User: The target is a DUF5675 domain-containing protein.

Target sequence: MTVHDFPRETLTLKRIRSGDDGVFGHLFRSKEQLGVTCEDPWNDNRRGKSCIPTGRYLCVPHSGTKYKGVWEVNGVPGRSAILIHAGYTIDDTQGCILVGQTFGYLSEKPAVLNSRLTLAKLKKLLPDQFILGIQDATNLKPSKE

Starting binder: MTQEEINEIRELAAKSPSDDELFIAVLERYKKYADNIGMYESENGWFLAIRKDGKEIARIRLR

Model: All structures and binding outcomes here are predicted, not measured.

User: What do Asp19→Glu, Ile24→Pro and Leu27→Val do to the binder?

Model: They are predicted to be neutral, so the starting design remains the reference. In binder helix 2, Glu19 settles against target Arg56, while Pro24 keeps target Ile131 but loses Arg8. Val27 gives up leucine's contacts with target Phe6 and Ile131, a loss apparently tolerated in this combination.

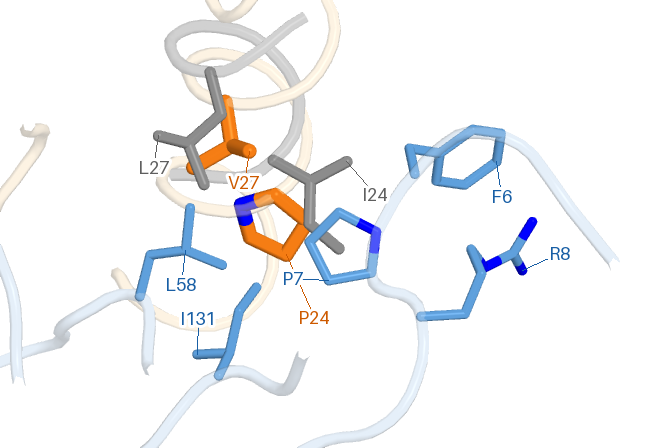
Leu27→Val and Ile24→Pro, old side chains gray and new ones orange, with target Phe6, Arg8 and Ile131 in blue. In every panel, a dashed line is a polar contact in that particular model; only those that persist from model to model count as bonds in the text.

User: And Glu28→Lys, Glu43→Asp and Phe47→Ile?

Model: This variant comes out level in the prediction and is not kept. Binder position 28 trades a salt bridge with target Arg8 for packing against Phe6, suggesting that the bridge is dispensable. Positions 43 and 47 make no lasting target contact before or after.

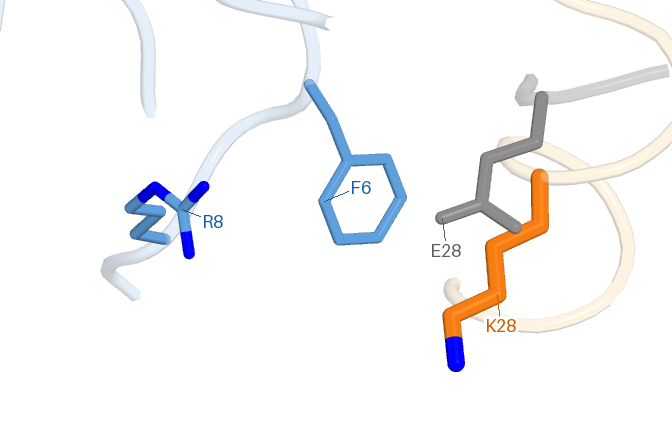
Glu28→Lys with target Phe6 and Arg8.

User: What about Phe23→Glu, Ile24→Pro and Tyr40→Phe?

Model: That is a large predicted loss, with no reliable binding pose. In the reference, binder Phe23 lies against target Arg56, Tyr57 and Ile131, and binder Tyr40 against target Pro77. Pro24 is tolerated in the first variant, so suspicion falls on the charge replacing Phe23's ring, or on Tyr40's missing hydroxyl.

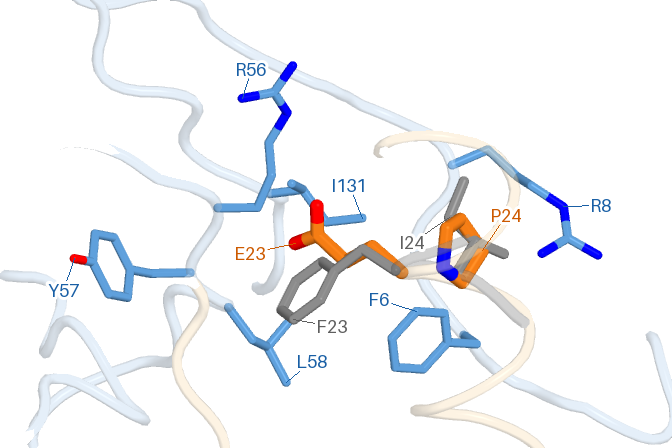
Phe23→Glu and Ile24→Pro overlaid on the reference pose, with target Arg56, Tyr57 and Ile131.

User: How do Tyr40→Asp, Ser42→Met and Phe47→Lys fare?

Model: They come out far behind in the prediction, and the binder cannot be placed with confidence. Of the original residues, only Tyr40 steadily touches the target. Aromatic rings stack well on proline, so aspartate is probably a poor partner for target Pro77.

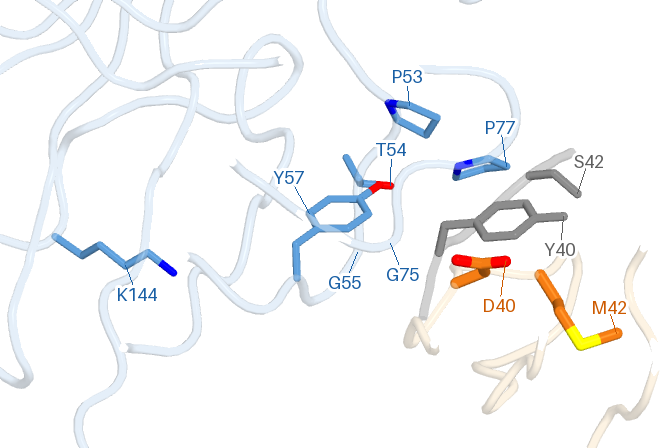
Tyr40→Asp and Ser42→Met with target Pro53, Tyr57 and Pro77.

User: And Asp20→Trp, Phe23→Glu and Ser42→Tyr?

Model: The set is predicted to be strongly deleterious, leaving the pose uncertain. It removes both binder Asp20's salt bridge to target Arg56 and the Phe23 ring lying against that arginine. Either could account for the result.

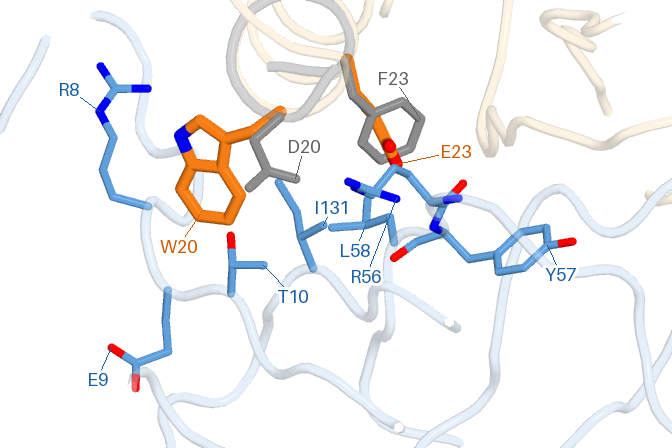
Asp20→Trp and Phe23→Glu overlaid on the reference pose, with target Arg56, Tyr57 and Ile131.

User: What happens with Gly38→Gln and Tyr40→Ile?

Model: A large predicted loss follows, without a dependable pose. Binder Gly38 grazes target Arg56, Tyr57 and Gly75, where glutamine may not fit. Isoleucine also lacks the flat ring that Tyr40 offers target Pro77.

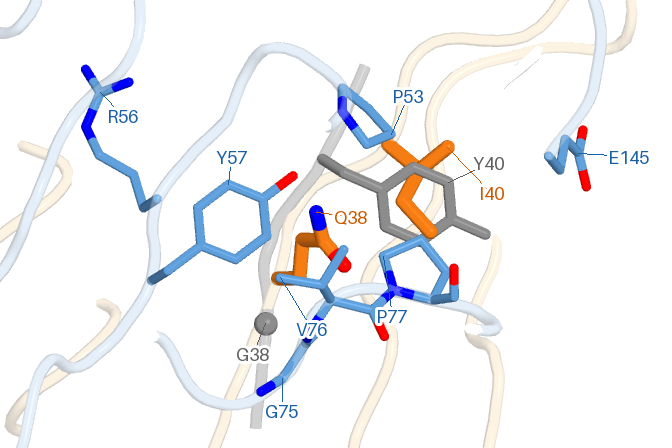
Gly38→Gln and Tyr40→Ile overlaid on the reference pose, with target Tyr57, Gly75 and Pro77.

User: What about Asn36→Ser and Arg51→Lys?

Model: The pair comes out ahead in the prediction and becomes the reference. Binder Ser36 loses asparagine's hydrogen bonds to target Asn74 and Gly75, and Lys51, like the arginine, only brushes the target loop around Val76. Binder Lys31 gains a hydrogen bond to target Gln129, but contacts with target Phe6 and Arg8 are lost. These changes do not readily explain the gain.

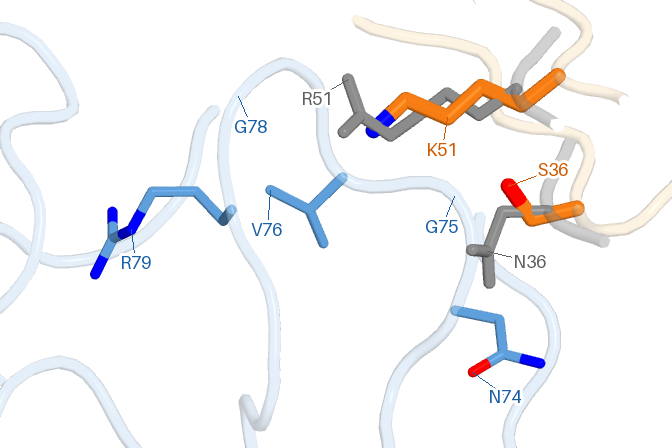
Asn36→Ser and Arg51→Lys with target Asn74, Gly75, Val76 and Arg79.

User: And Met39→Val with Tyr40→Ala?

Model: This variant falls far behind the new reference in the prediction, with no trustworthy pose. Binder Met39 pairs backbone to backbone with target Arg56 and packs against it, while Tyr40 meets target Tyr57 and Pro77. Shortening both side chains probably strips away the packing that supports this strand pairing.

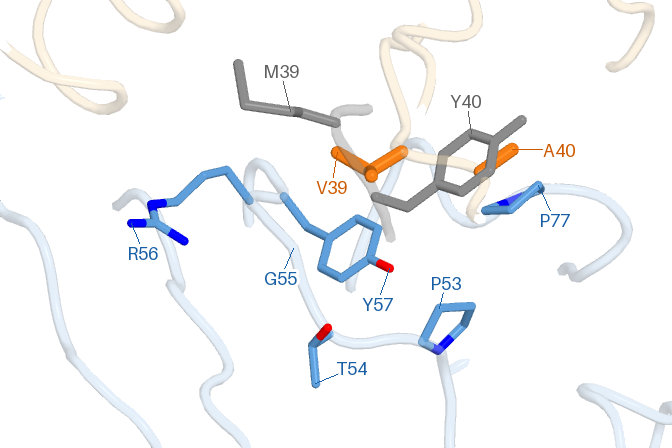
Met39→Val and Tyr40→Ala overlaid on the reference pose, with target Arg56, Tyr57 and Pro77.

User: How about Asp19→Glu and Leu27→Lys?

Model: They are predicted to be strongly deleterious, and no clear pose emerges. Binder Leu27 rests on target Leu58 and Ile131, a greasy surface ill suited to a charge. Since Glu19 also appears in a neutral variant, lysine is the likelier cause.

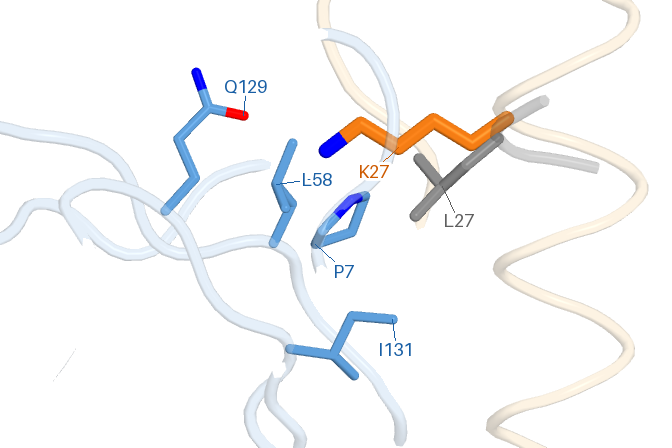
Leu27→Lys overlaid on the reference pose, with target Leu58 and Ile131.

User: What do Lys31→Leu, Leu48→Ala and Arg59→Asn do?

Model: They give a predicted gain, and all three are carried forward. Binder position 31 exchanges hydrogen bonds to target Asp5 and Gln129, and contact with Leu58, for nonpolar packing on target Phe6. Binder Leu27 rejoins that ring, while Asp35 and Ser36 gain hydrogen bonds to target Asn74 and Gly75, respectively. Positions 48 and 59 make no steady contact, so Leu31 is the plausible driver, though it is not tested alone.

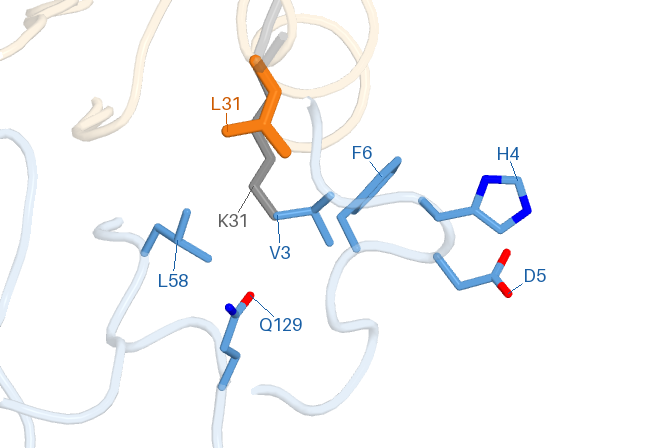
Lys31→Leu with target Asp5, Phe6, Leu58 and Gln129.

User: And Ala49→Asn with Ala58→Gly?

Model: This pair is predicted to be beneficial and joins the reference. Where alanine only skims target Gly75, binder Asn49 packs against target Gly75 and Pro77, while Lys51 stops packing on that glycine. Position 58 stays off the interface, so better coverage of the target loop may explain the gain.

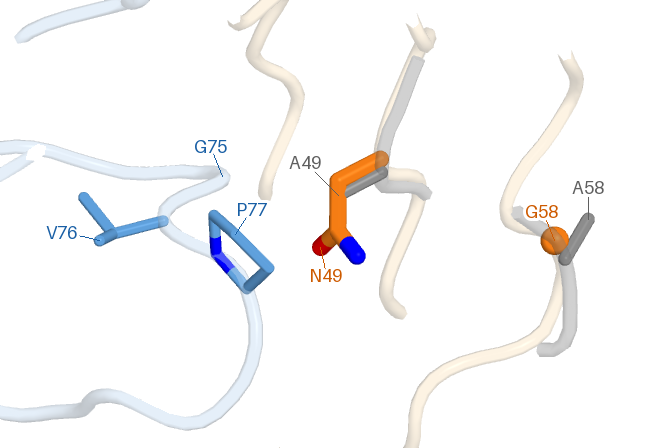
Ala49→Asn and Ala58→Gly with target Gly75, Val76 and Pro77.

User: What about Asn7→Asp and Glu43→Pro?

Model: The swaps are predicted to be neutral, and the reference stands. These positions, in binder helix 1 and a loop, have no persistent target contact in either form.

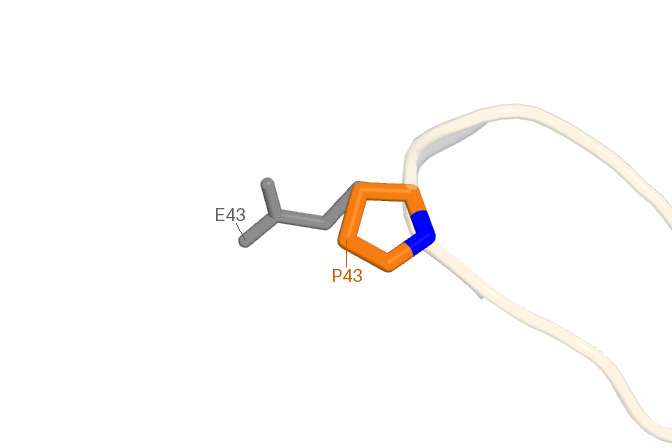
Glu43→Pro, with no target residue near enough to draw.

User: How do Asp35→Glu and Lys51→Ile fare?

Model: They bring a large predicted loss. In the reference, binder Lys51 now hydrogen-bonds to the backbone of target Val76 and Arg79; isoleucine's side chain cannot, and rests on target Gly75 instead. Binder Glu35 also loses the backbone hydrogen bond to target Asn74. The target loop seems to need these polar anchors.

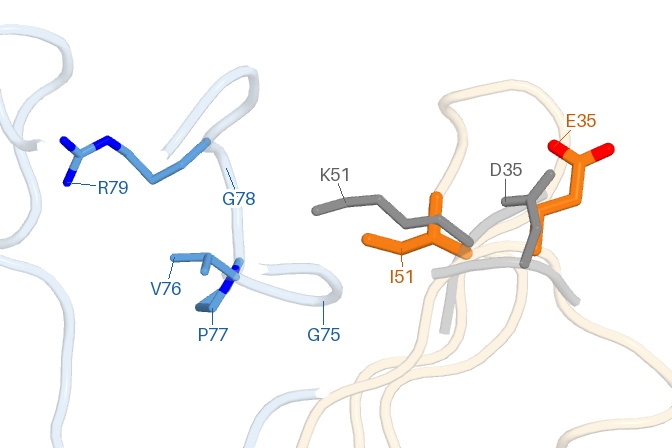
Lys51→Ile and Asp35→Glu with target Gly75, Val76 and Arg79.

User: And Tyr40→Trp, Glu41→Ser and Asn49→Tyr?

Model: The variant comes out far behind in the prediction. Binder Trp40 keeps target Pro77 but loses Pro53 and Tyr57, whereas Ser41 preserves both hydrogen bonds to target Thr54. Binder Tyr49 spreads onto target Val76, and Lys51 loses its bonds to that loop. The bulkier rings may disturb a close fit.

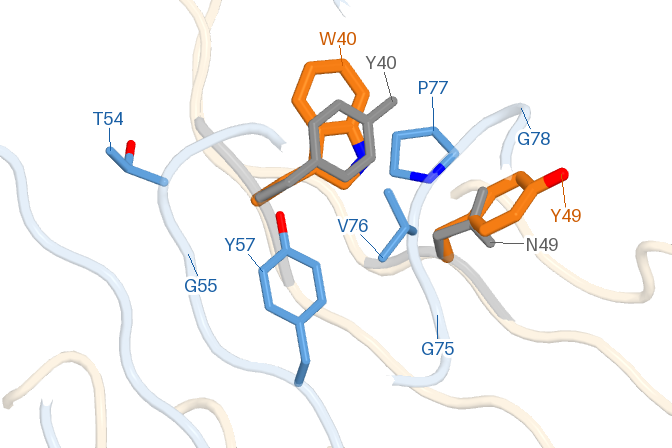
Tyr40→Trp and Asn49→Tyr with target Tyr57, Val76 and Pro77.

User: What about Leu31→Ile, Ser36→Glu and Glu41→Lys?

Model: Together they are predicted to be deleterious. Binder Ile31 contacts target Met1 instead of Phe6, Glu36 loses the hydrogen bond to target Gly75, and Lys41 retains only its backbone pairing with target Thr54. Each could contribute.

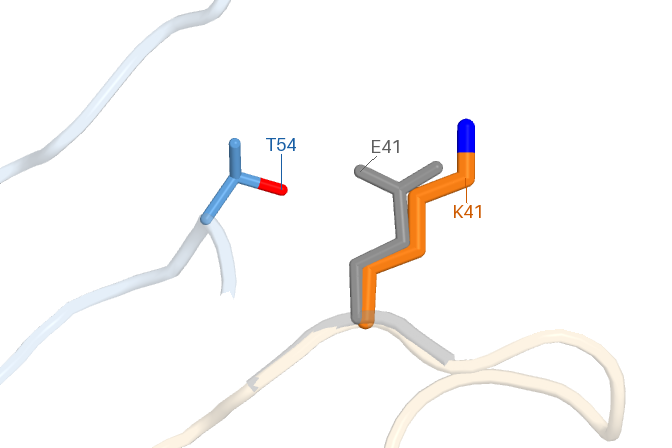
Glu41→Lys with target Thr54.

User: And Asp19→Asn with Ile24→Gly?

Model: They come out even in the prediction, leaving the reference unchanged. Binder position 19 loses a salt bridge to target Arg56, and position 24 most of its contact with target Phe6. Both interactions appear secondary, although binder Leu27's new contact with target Pro7 may compensate.

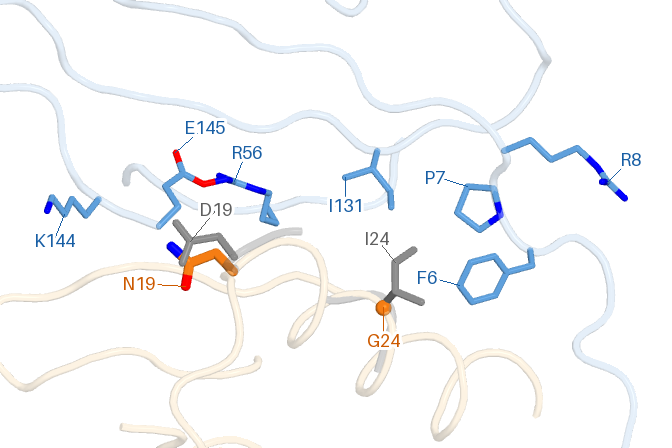
Ile24→Gly and Asp19→Asn with target Phe6, Pro7 and Arg56.

User: What happens with Ser36→Gly, Ile37→Tyr and Glu41→Gln?

Model: The result is a large predicted loss. Binder positions 37 and 41 keep their backbone pairing with target Leu58 and Thr54, but the hydrogen bond to target Gly75 and the second one to Thr54 disappear. Binder Leu27, Met39 and Trp46 also lose packing, suggesting that strand pairing alone is insufficient.

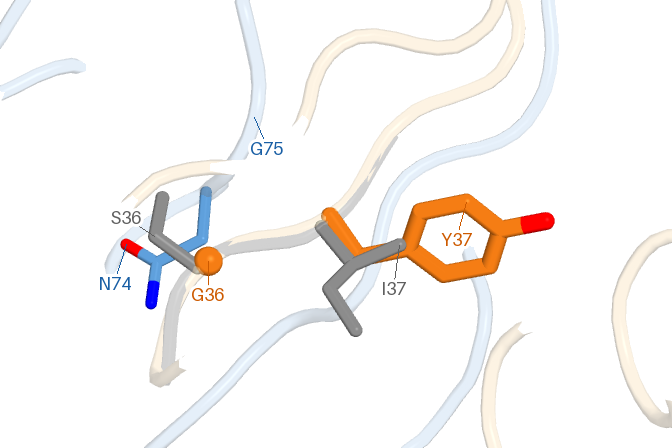
Ile37→Tyr and Ser36→Gly with target Asn74 and Gly75.

User: How about Glu28→Asp, Tyr40→Arg and Glu41→Asn?

Model: They land far behind in the prediction, with the pose unresolved. Flexible, charged arginine probably cannot reproduce binder Tyr40's fit among target Pro53, Tyr57 and Pro77. Shortening binder Glu28 and Glu41, which touch target Phe6 and Thr54 respectively, may add to the cost.

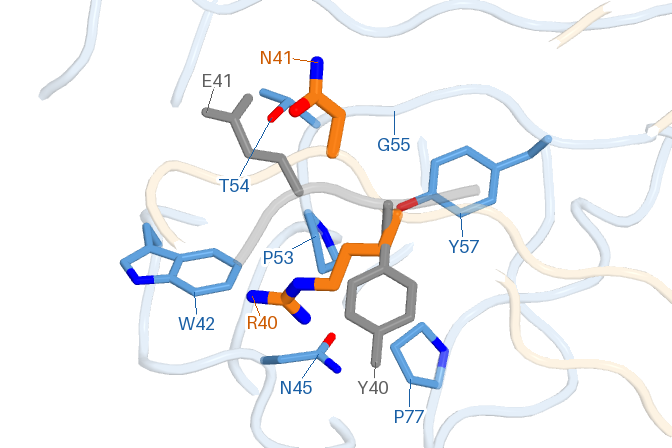
Tyr40→Arg and Glu41→Asn overlaid on the reference pose, with target Pro53, Thr54, Tyr57 and Pro77.

User: And Leu27→Lys with Lys51→Glu?

Model: The pair is predicted to be strongly deleterious, with no convincing placement of the binder. Lysine puts a charge where Leu27 meets target Phe6 and Ile131, and glutamate cannot donate Lys51's hydrogen bonds to target Val76 and Arg79. Either might be responsible.

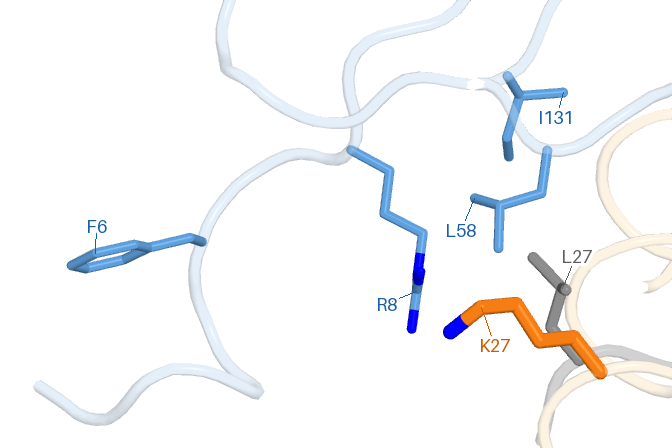
Leu27→Lys with target Phe6, Leu58 and Ile131.

User: Which design is best overall?

Model: The one carrying Lys31→Leu, Asn36→Ser, Leu48→Ala, Ala49→Asn, Arg51→Lys, Ala58→Gly and Arg59→Asn. It comes out far ahead of the start in the prediction, with a confidently modelled interface.

Final binder: MTQEEINEIRELAAKSPSDDELFIAVLERYLKYADSIGMYESENGWFANIKKDGKEIGNIRLR

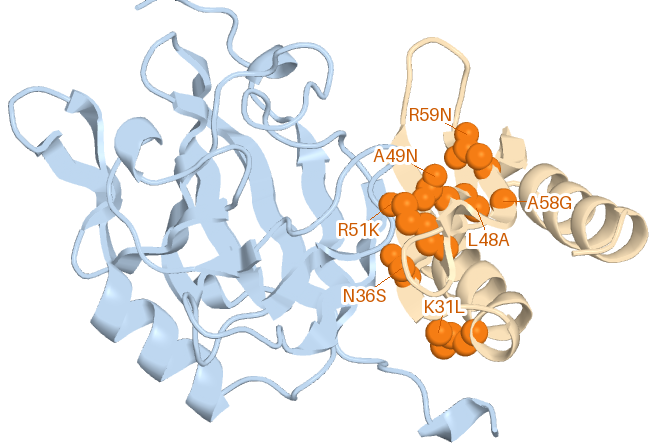
The final complex, with the target pale blue, the binder pale orange and side chains changed from the start as orange spheres.

User: What does this target want from a binder?

Model: The predictions favor a binder strand whose residues 37, 39 and 41 pair with the backbone of target Leu58, Arg56 and Thr54, with binder Tyr40 nestled among target Pro53, Tyr57 and Pro77. On the binder helix, they favor nonpolar Phe23, Leu27 and Leu31 across target Ile131 and Phe6, plus acidic Asp20 beside target Arg56. At the target's 74–79 stretch, they favor hydrogen bonds from binder Asp35's backbone, small Ser36 and long Lys51, with modestly sized Asn49 packing alongside.

They disfavor charge at binder positions 23 and 27, loss of the donor at 51, and replacing Tyr40, even with another aromatic. Positions 19, 24 and 43 look more forgiving. Because every variant combines swaps, these single-position preferences remain inferences.